This study concerned a minibinder of 83 residues modelled against the ComN-like post-transcriptional regulator of Lottiidibacillus patelloidae, or possibly one domain of it. All of it is computed: the structures are predictions, and a model's appraisal of the interface, not a laboratory assay, settled each outcome.

Target sequence: MIKGGYMLEQNMAVWKERALPVITSKLEELHMLGYERATVDEIWKVVLKKRKKKTEEPLMHDLINDILRVTPTDYMNWLTTEAITNDDWMSTFEDFKKEN

Starting design: MSEEEEAKKLLRSILKVMRDILDFAAEKLGNDEEIIDQIGEALIELAAEKREKGLSGNYEENKKEVEKAKDAAIEAVEKAAEE

Co-folded model of the target and the binder:
């Protein structure tokens, strides 16, 4: 049994799976509010972003609390950041460096 | 009220109850991680159970079950804080 210790990629997948009923409930709330394209993976990534990582050990109740506090604003901010970071910013930055 | 509207109200009530329970536990138990984790596990089970039943049951009965679970969780937190 994994105690609430160090967060590795494998541990985060286990935590996501264990919290899936809560994540799914939040997802359905977002769907009811008009965010029909939201997915479980996106909500989980919002949660990870909000944690930012200063916490030394993730605890199940902390993760549940973070899931429960995801708002439509948090989701939209995450979407905006992903669009800038993954598609436009990196491509633009590399083009700019090559020209200079 | 339609079954969709009742399910939406039940879901939002469950999410509010879970948040209220965790806030209360943090206030009363501080950083007693073991007990607060046990509460987290119970909330996961509650979410799974009520999501499944929210589509098939009577809204007023399901709402009473949620309030009963909240009251039991609050009582358990209060007892743990007395130790």
């Amino acid at each position: 049994m994994i105690k609430g210790g160090y967060m590795l990629e494998q541990n985060m997948a286990v935590w996501k799976e264990r919290a899936l009923p809560v994540i799914t409930s939040k997802l359905e709330e977002l769907h009811m509010l008009g965010y029909e394209r939201a997915t479980v993976d996106e909500i989980w990534k919002v949660v990870l972003k909000k944690r930012k990582k200063k916490t030394e050990e993730p605890l199940m109740h902390d993760l549940i609390n973070d899931i429960l506090r995801v708002t439509p604003t948090d989701y939209m901010n995450w979407l905006t950041t992903e669009a800038i970071t993954n598609d436009d910013w990196m491509s633009t930055f590399e083009d700019f460096k090559k020209e200079n | 009220m339609s079954e969709e509207e009742e399910a939406k109200k039940l879901l939002r009530s469950i999410l509010k109850v879970m948040r209220d329970i965790l806030d209360f536990a943090a206030e009363k138990l501080g950083n007693d991680e073991e007990i607060i984790d046990q509460i987290g596990e119970a909330l996961i089970e509650l979410a799974a159970e009520k999501r499944e039943k929210g589509l098939s049951g009577n809204y007023e009965e399901n709402k009473k079950e949620v309030e009963k679970a909240k009251d039991a969780a609050i009582e358990a937190v209060e007892k743990a804080a007395e130790e």

The starting design was a bundle of three helices, of which the first two lay against the target and the third made no steady contact with it. On helix 1, binder Leu11 and Leu15 rested on target Ser25 and Glu29, Arg12 formed a salt bridge with target Glu29, and Leu22 covered target Ile64 and Asn65. Asp23, near the end of that helix, paired with target Arg69. On helix 2, binder Ile36 sat against target His61, Glu41 paired with target Arg18, Ile44 and Ala47 lay over target Pro21, and Arg51 formed a salt bridge with target Glu28. The surface to be covered was therefore mixed, with greasy patches bordered by charges of both signs. Each trial below was compared with the current lead, the best design up to that point.

Trial 1 combined E33H/L55Y/A76I. The triple mutant outperformed the starting design in silico and became the current lead. Residue 33 lies in the loop between helices 1 and 2, where Glu33 had rested on target Leu59; His33 held no steady contact. Tyr55, in the loop after helix 2, only grazed target Ser25 and Glu28, and residue 76 on helix 3 touched nothing before or after. The backbone of binder Asn31 gained a hydrogen bond to target His61. These modest changes do not clearly explain the gain, which cannot be assigned to one mutation.

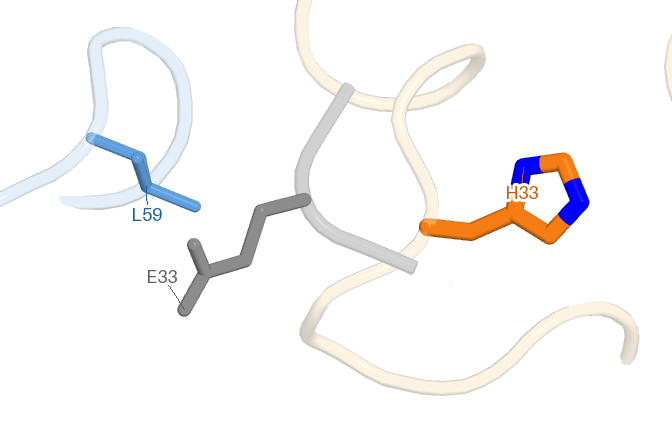
Close-up of E33H, with the old side chain in gray, the new one in orange and target Leu59 in blue. Here and below, any dashes link polar atoms that lie close in one sampled model; the text follows the consensus of the predictions, so the two can differ.

Trial 2 paired R51Q with K70G. The double mutant came out behind in the prediction, so the current lead stayed in place. Near the end of helix 2, Arg51 had packed on target Thr24. Gln51 kept that contact, added target Pro21, and formed hydrogen bonds to the Pro21 backbone and to Ser25. Residue 70, on helix 3, had no target contact either way. The new contacts look favorable, so they do not account for the loss; one possible reason is that glycine tends to loosen a helix.

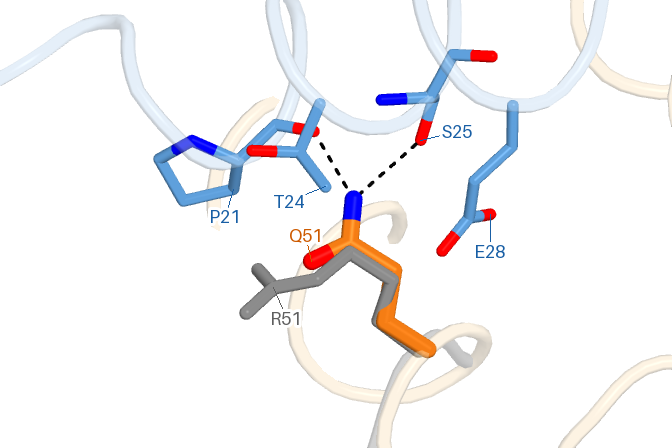
Close-up of R51Q with target Pro21, Thr24, Ser25 and Glu28.

Trial 3 tested G40A alone. This mutation was expected to help, and it was carried forward. Gly40, on the face of helix 2 that meets the target, had made only slight contact with target Ile64, whereas Ala40 packed against target His61. The likely reason is that the added methyl group gave His61 a small nonpolar surface to rest on. Because nothing else changed, the predicted benefit belongs to this mutation.

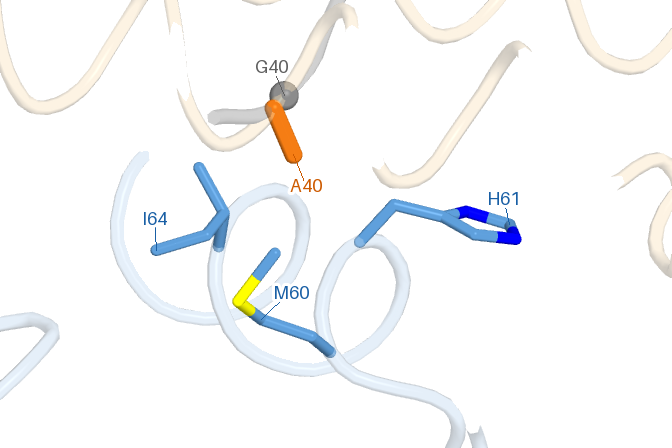
Close-up of G40A with target Met60, His61 and Ile64.

Trial 4 joined K8E to E83Q. Together they came out ahead of the current lead in the prediction and replaced it. Lys8, near the start of helix 1, had lain across target Met32 and Leu33; Glu8 kept only Met32. Residue 83, at the end of the chain, had no steady contact in either form. The contacts do not explain the improvement, since packing shrank slightly and no new polar partner appeared.

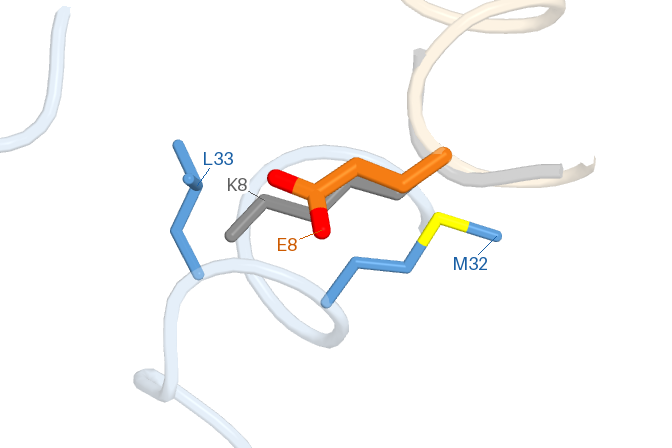
Close-up of K8E with target Met32 and Leu33.

Trial 5 brought in A7L and E41R. The pair underperformed the current lead in silico by a wide margin and was dropped. Ala7 had lightly touched target Met32 from helix 1, and Glu41 had formed a salt bridge with target Arg18 from helix 2. With both mutations in place, the model found no reliable position for either new side chain. Arg41 would have brought a positive charge towards the positive Arg18, a plausible source of trouble, although A7L may have contributed.

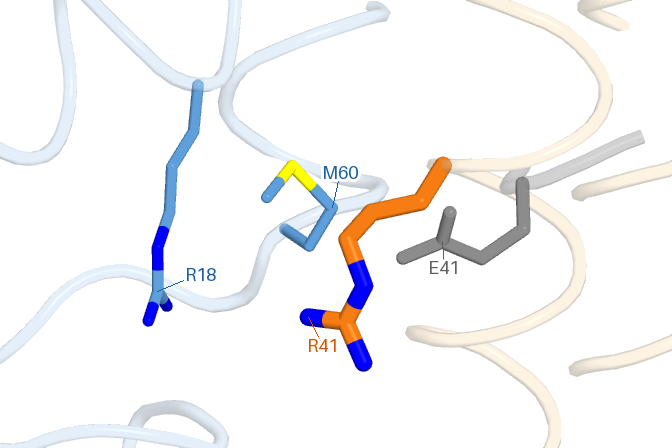
Close-up of E41R with target Arg18 and Met60.

Trial 6 combined R19E with R51L. The result was level with the current lead, which was retained. Arg19, midway along helix 1, had packed on target Leu68 and bonded to its backbone, but sat near the like charge of target Lys26. Glu19 lost that hydrogen bond and gained a salt bridge with target Arg69. Leu51 packed on target Pro21 and Thr24 but gave up Arg51's salt bridge with target Glu28. Gains and losses of charge pairing may simply have balanced.

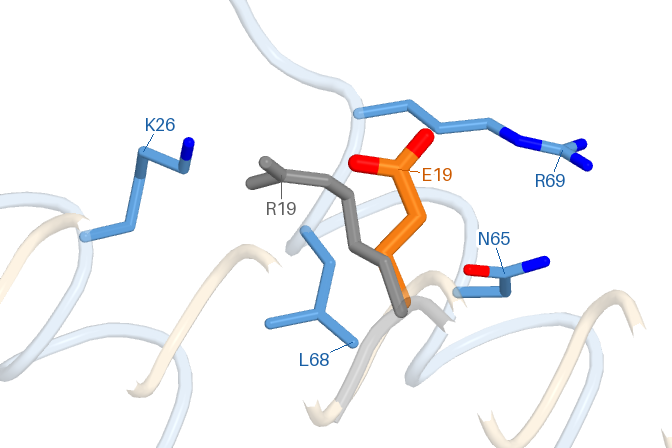
Close-up of R19E with target Lys26, Asn65, Leu68 and Arg69.

Trial 7 made L15N and A47L together. This double mutant fell far behind in the prediction, and the current lead stood. Leu15, in the middle of helix 1, had packed on target Glu29. Asn15 formed hydrogen bonds to target Ser25 and Glu29 and touched Leu68. On helix 2, Leu47 kept Ala47's contacts with target Pro21 and Val22 and added Ser25. More contacts thus accompanied a much poorer result. Leucine is considerably larger than alanine, so crowding at position 47 is possible, but the loss of nonpolar surface at position 15 could matter as much.

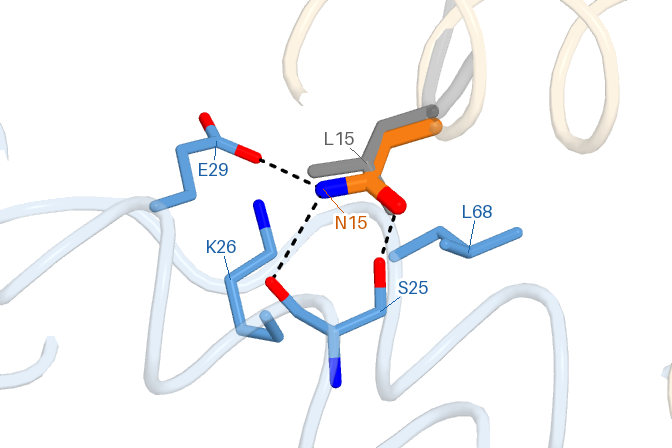
Close-up of L15N with target Ser25, Lys26, Glu29 and Leu68.

Trial 8 tested F24Y with N31H. The pair outperformed the current lead in silico and was carried forward. Tyr24, like Phe24 before it, had no steady target contact. In the loop after helix 1, His31 preserved Asn31's hydrogen bond to target Asp62 and the backbone hydrogen bond to target His61, while also packing on Leu59, His61 and Asp62. The broader aromatic ring probably covered more of this corner. Binder Tyr55 also gained a hydrogen bond to target Glu28, so the credit remains shared.

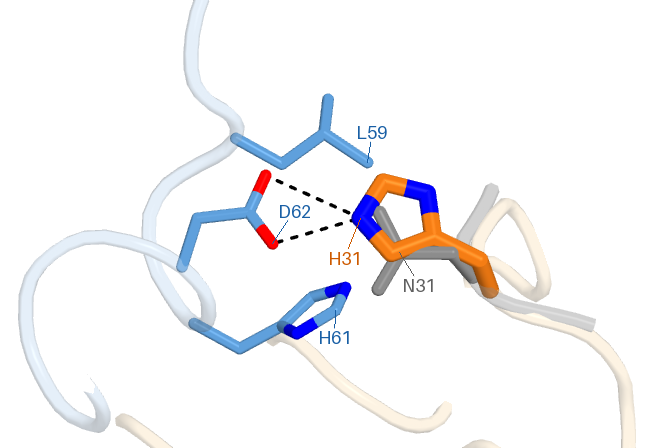
Close-up of N31H with target Leu59, His61 and Asp62.

Trial 9 placed A26I alongside R51Q, the latter seen earlier with K70G. This time the combination was expected to help, and it became the current lead. Ala26, towards the end of helix 1, had touched nothing, while Ile26 packed on target His61. Gln51 gave up the salt bridge with target Glu28 but again bonded to the Pro21 backbone and to Ser25. Extra nonpolar cover over His61 is a reasonable explanation. The two trials of R51Q differed in outcome, so its own effect remains unsettled.

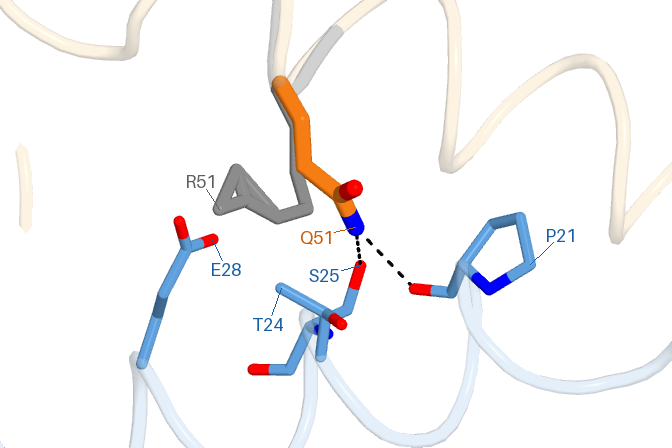
Close-up of R51Q with target Pro21, Thr24, Ser25 and Glu28.

Trial 10 changed E6L and D71E. The prediction was essentially unmoved, and the current lead was kept. Residue 6 lies near the start of helix 1 and residue 71 on helix 3; neither had a steady target contact before or after. That distance from the target probably explains the flat result.

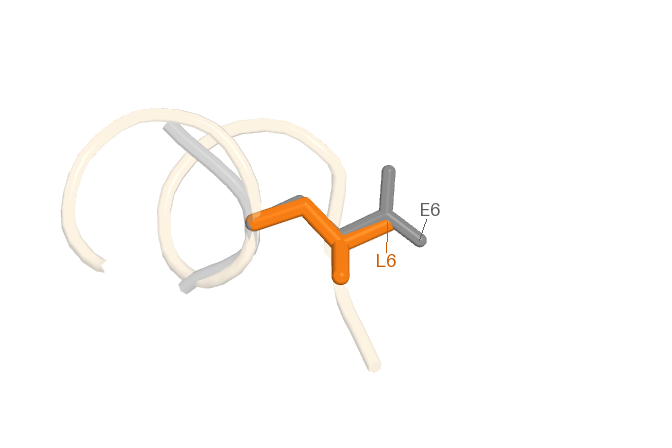
Close-up of E6L, with no target residue near enough to be drawn.

Trial 11 paired R19I with I36T. The double mutant underperformed in silico and was not adopted. Ile19 still packed on target Leu68 but lost Arg19's hydrogen bond to the Leu68 backbone and its packing on Arg69, while removing a positive charge from near target Lys26 and Arg69. Thr36, early in helix 2, kept Ile36's contact with target His61. The smaller, more polar threonine may have covered His61 less well, though this trial could not separate the two mutations.

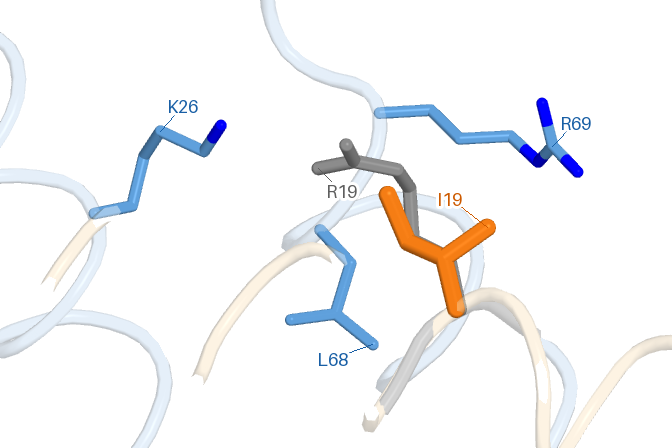
Close-up of R19I with target Lys26, Leu68 and Arg69.

Trial 12 tested I74K alone. It left the prediction about where it was, so the current lead did not change. Residue 74 sits on helix 3, and neither isoleucine nor lysine reached the target. Even a change from a nonpolar to a charged side chain apparently mattered little there.

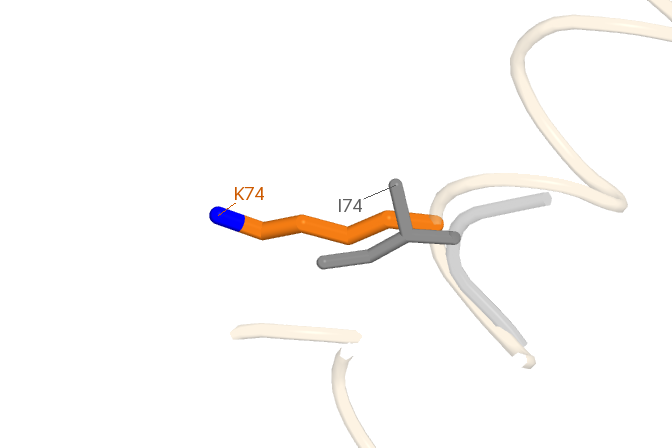
Close-up of I74K, with no target residue near enough to be drawn.

Trial 13 examined I36T by itself. The single mutation was expected to hurt badly, and it was rejected. Thr36 still touched target His61, but binder Arg19 lost its hydrogen bond to the Leu68 backbone. Threonine offers less nonpolar surface than isoleucine, which may be why a contact that survived in name was worth less. Here the large predicted penalty belongs to I36T alone.

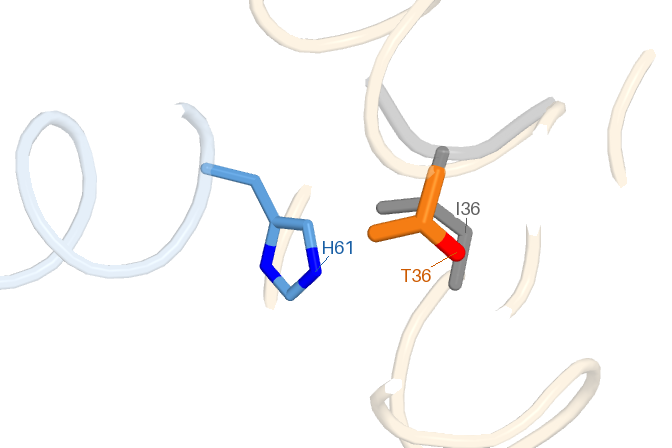
Close-up of I36T with target His61.

Trial 14 combined L11K with I36T. The pair came out behind in the prediction, and the current lead remained. On helix 1, Leu11 had packed on target Ser25, Glu28, Glu29 and Met32; Lys11 kept only Glu28 and Met32. Arg12 lost its salt bridge with target Glu29, while Arg19 gained one with the same residue. Since I36T was harmful alone, it may account for the deficit without any fault in Lys11.

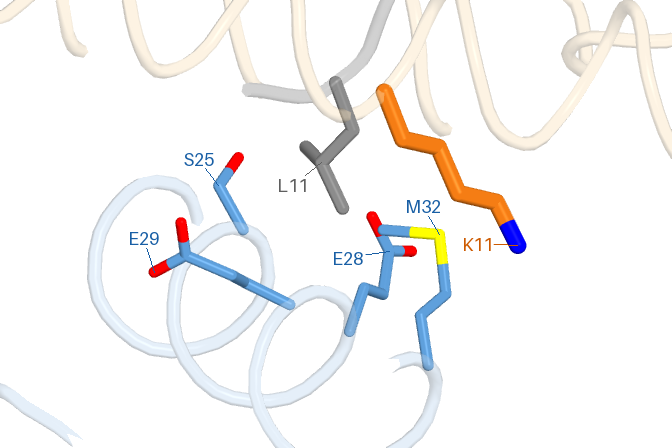
Close-up of L11K with target Ser25, Glu28, Glu29 and Met32.

Trial 15 set L11K beside D71E. The outcome matched the current lead closely, and nothing was carried forward. Lys11 again packed on target Glu28 and Met32 only, and the salt bridge between binder Arg12 and target Glu29 was lost. Residue 71 stayed clear of the target. Placing a positive charge near Glu28 may have offset the lost nonpolar packing.

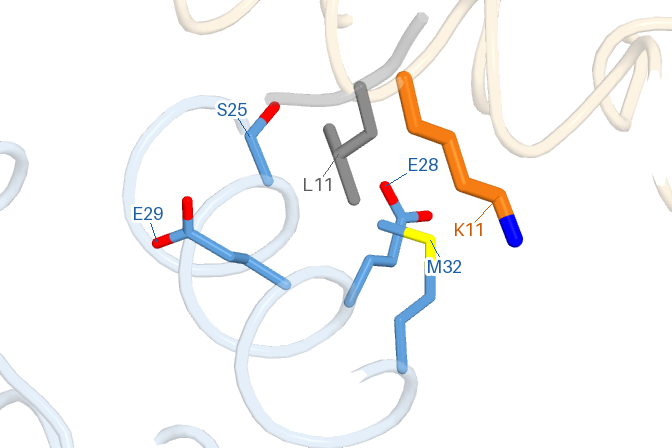
Close-up of L11K with target Ser25, Glu28, Glu29 and Met32.

Trial 16 introduced R12E and A47F. The double mutant was far behind the current lead in the prediction and was discarded. Arg12 had packed on target Glu29 and Leu33 and paired with Glu29; Glu12 barely reached Glu29. Phe47 kept target Pro21 and Val22 and added Ser25. Setting one acid near another is a likely handicap, but the much larger side chain at position 47 may also have cost something.

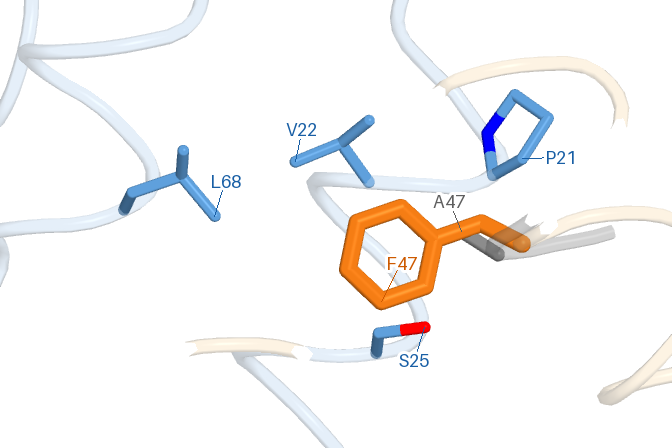
Close-up of A47F with target Pro21, Val22, Ser25 and Leu68.

Trial 17 tested E8A together with A40F. The combination underperformed in silico by a large margin, leaving the current lead in place. Ala8 packed on target Met32. Phe40 exchanged Ala40's contact with target His61 for one with Ile64, and the salt bridge between binder Arg12 and target Glu29 disappeared. Phenylalanine is far bulkier than alanine and may have upset the close fit of helix 2, although E8A was not tested separately.

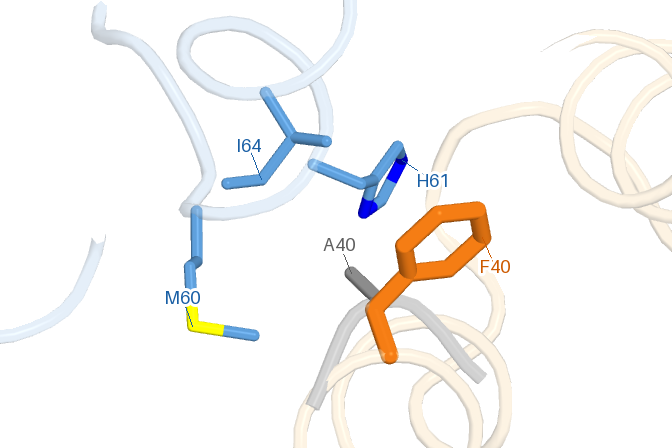
Close-up of A40F with target Met60, His61 and Ile64.

Trial 18 brought together L11K/R12L/I36T. The triple mutant was expected to hurt badly and was rejected. Lys11 retained target Glu28 and Met32, Leu12 packed on Glu29 and Met32 without a salt bridge, and Thr36 stayed on His61. Binder Ile26, however, lost its packing on His61. I36T alone had already fared this poorly, so the trial says little about the other two mutations.

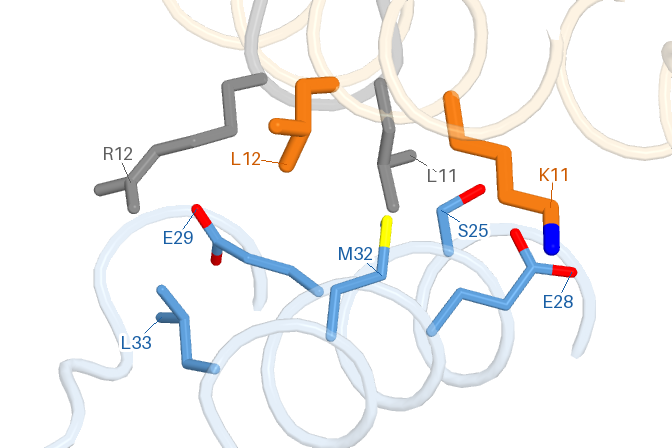
Close-up of L11K and R12L with target Ser25, Glu28, Glu29, Met32 and Leu33.

Trial 19 combined R12L/S13L/R19I. It finished level with the current lead, which was kept. Leu12 exchanged the salt bridge with target Glu29 for packing on Glu29 and Met32, Leu13 had no steady contact, and Ile19 kept only target Leu68. Removing Arg19's positive charge from near target Lys26 and Arg69 may have compensated for the lost polar contacts.

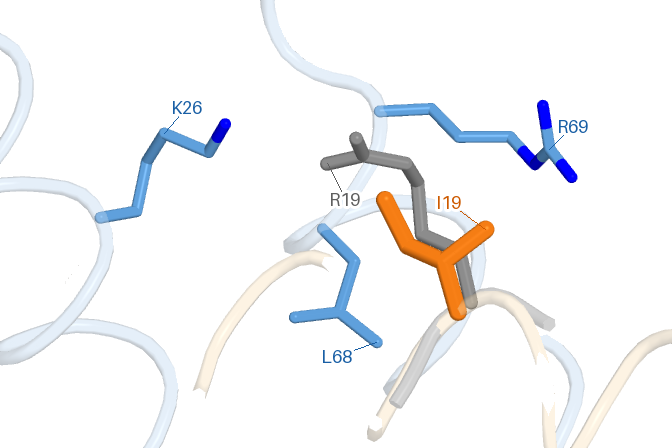
Close-up of R19I with target Lys26, Leu68 and Arg69.

The best design overall was therefore the one established in trial 9, which came out far ahead of the starting design in the prediction. It carried K8E/F24Y/A26I/N31H/E33H/G40A/R51Q/L55Y/A76I/E83Q.

Final design: MSEEEEAEKLLRSILKVMRDILDYAIEKLGHDHEIIDQIAEALIELAAEKQEKGYSGNYEENKKEVEKAKDAAIEIVEKAAEQ

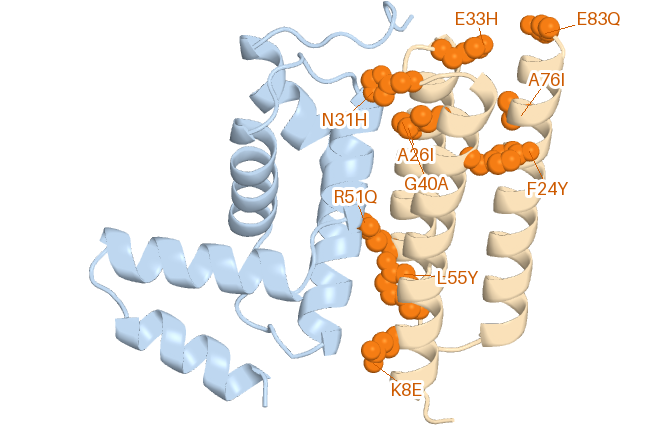
The whole final complex, with the target in pale blue, the binder in pale orange and the side chains that differ from the start as orange spheres.

The predictions favor a binder that covers target His61 with nonpolar side chains. Isoleucine at position 36 has the firmest support, because threonine was harmful there on its own. Alanine at position 40 is also supported by a single mutation, while phenylalanine there appeared only in a poor pair. Ile26 and His31 add cover around His61, each from a successful pair.

Near target Pro21 and Val22, a small residue at position 47 seems the safer choice: leucine and phenylalanine both accompanied large losses, though never alone. Leu15 is best left in place with similar caution. Glu41 suits target Arg18, and reversing its charge is a poor prospect. At position 51, glutamine bonds well to Pro21 and Ser25, but its value depended on its companions.

Facing target Glu28 and Glu29, position 11 tolerated leucine or lysine. Position 12 accepted arginine or, in one combination, leucine; an acid there is best avoided. Position 19 was similarly flexible. On helix 3, the substitutions at positions 71 and 74 changed little, so effort is better spent on the two helices that meet the target. Throughout, a longer list of contacts did not guarantee a better predicted interface; fit and charge deserved equal attention.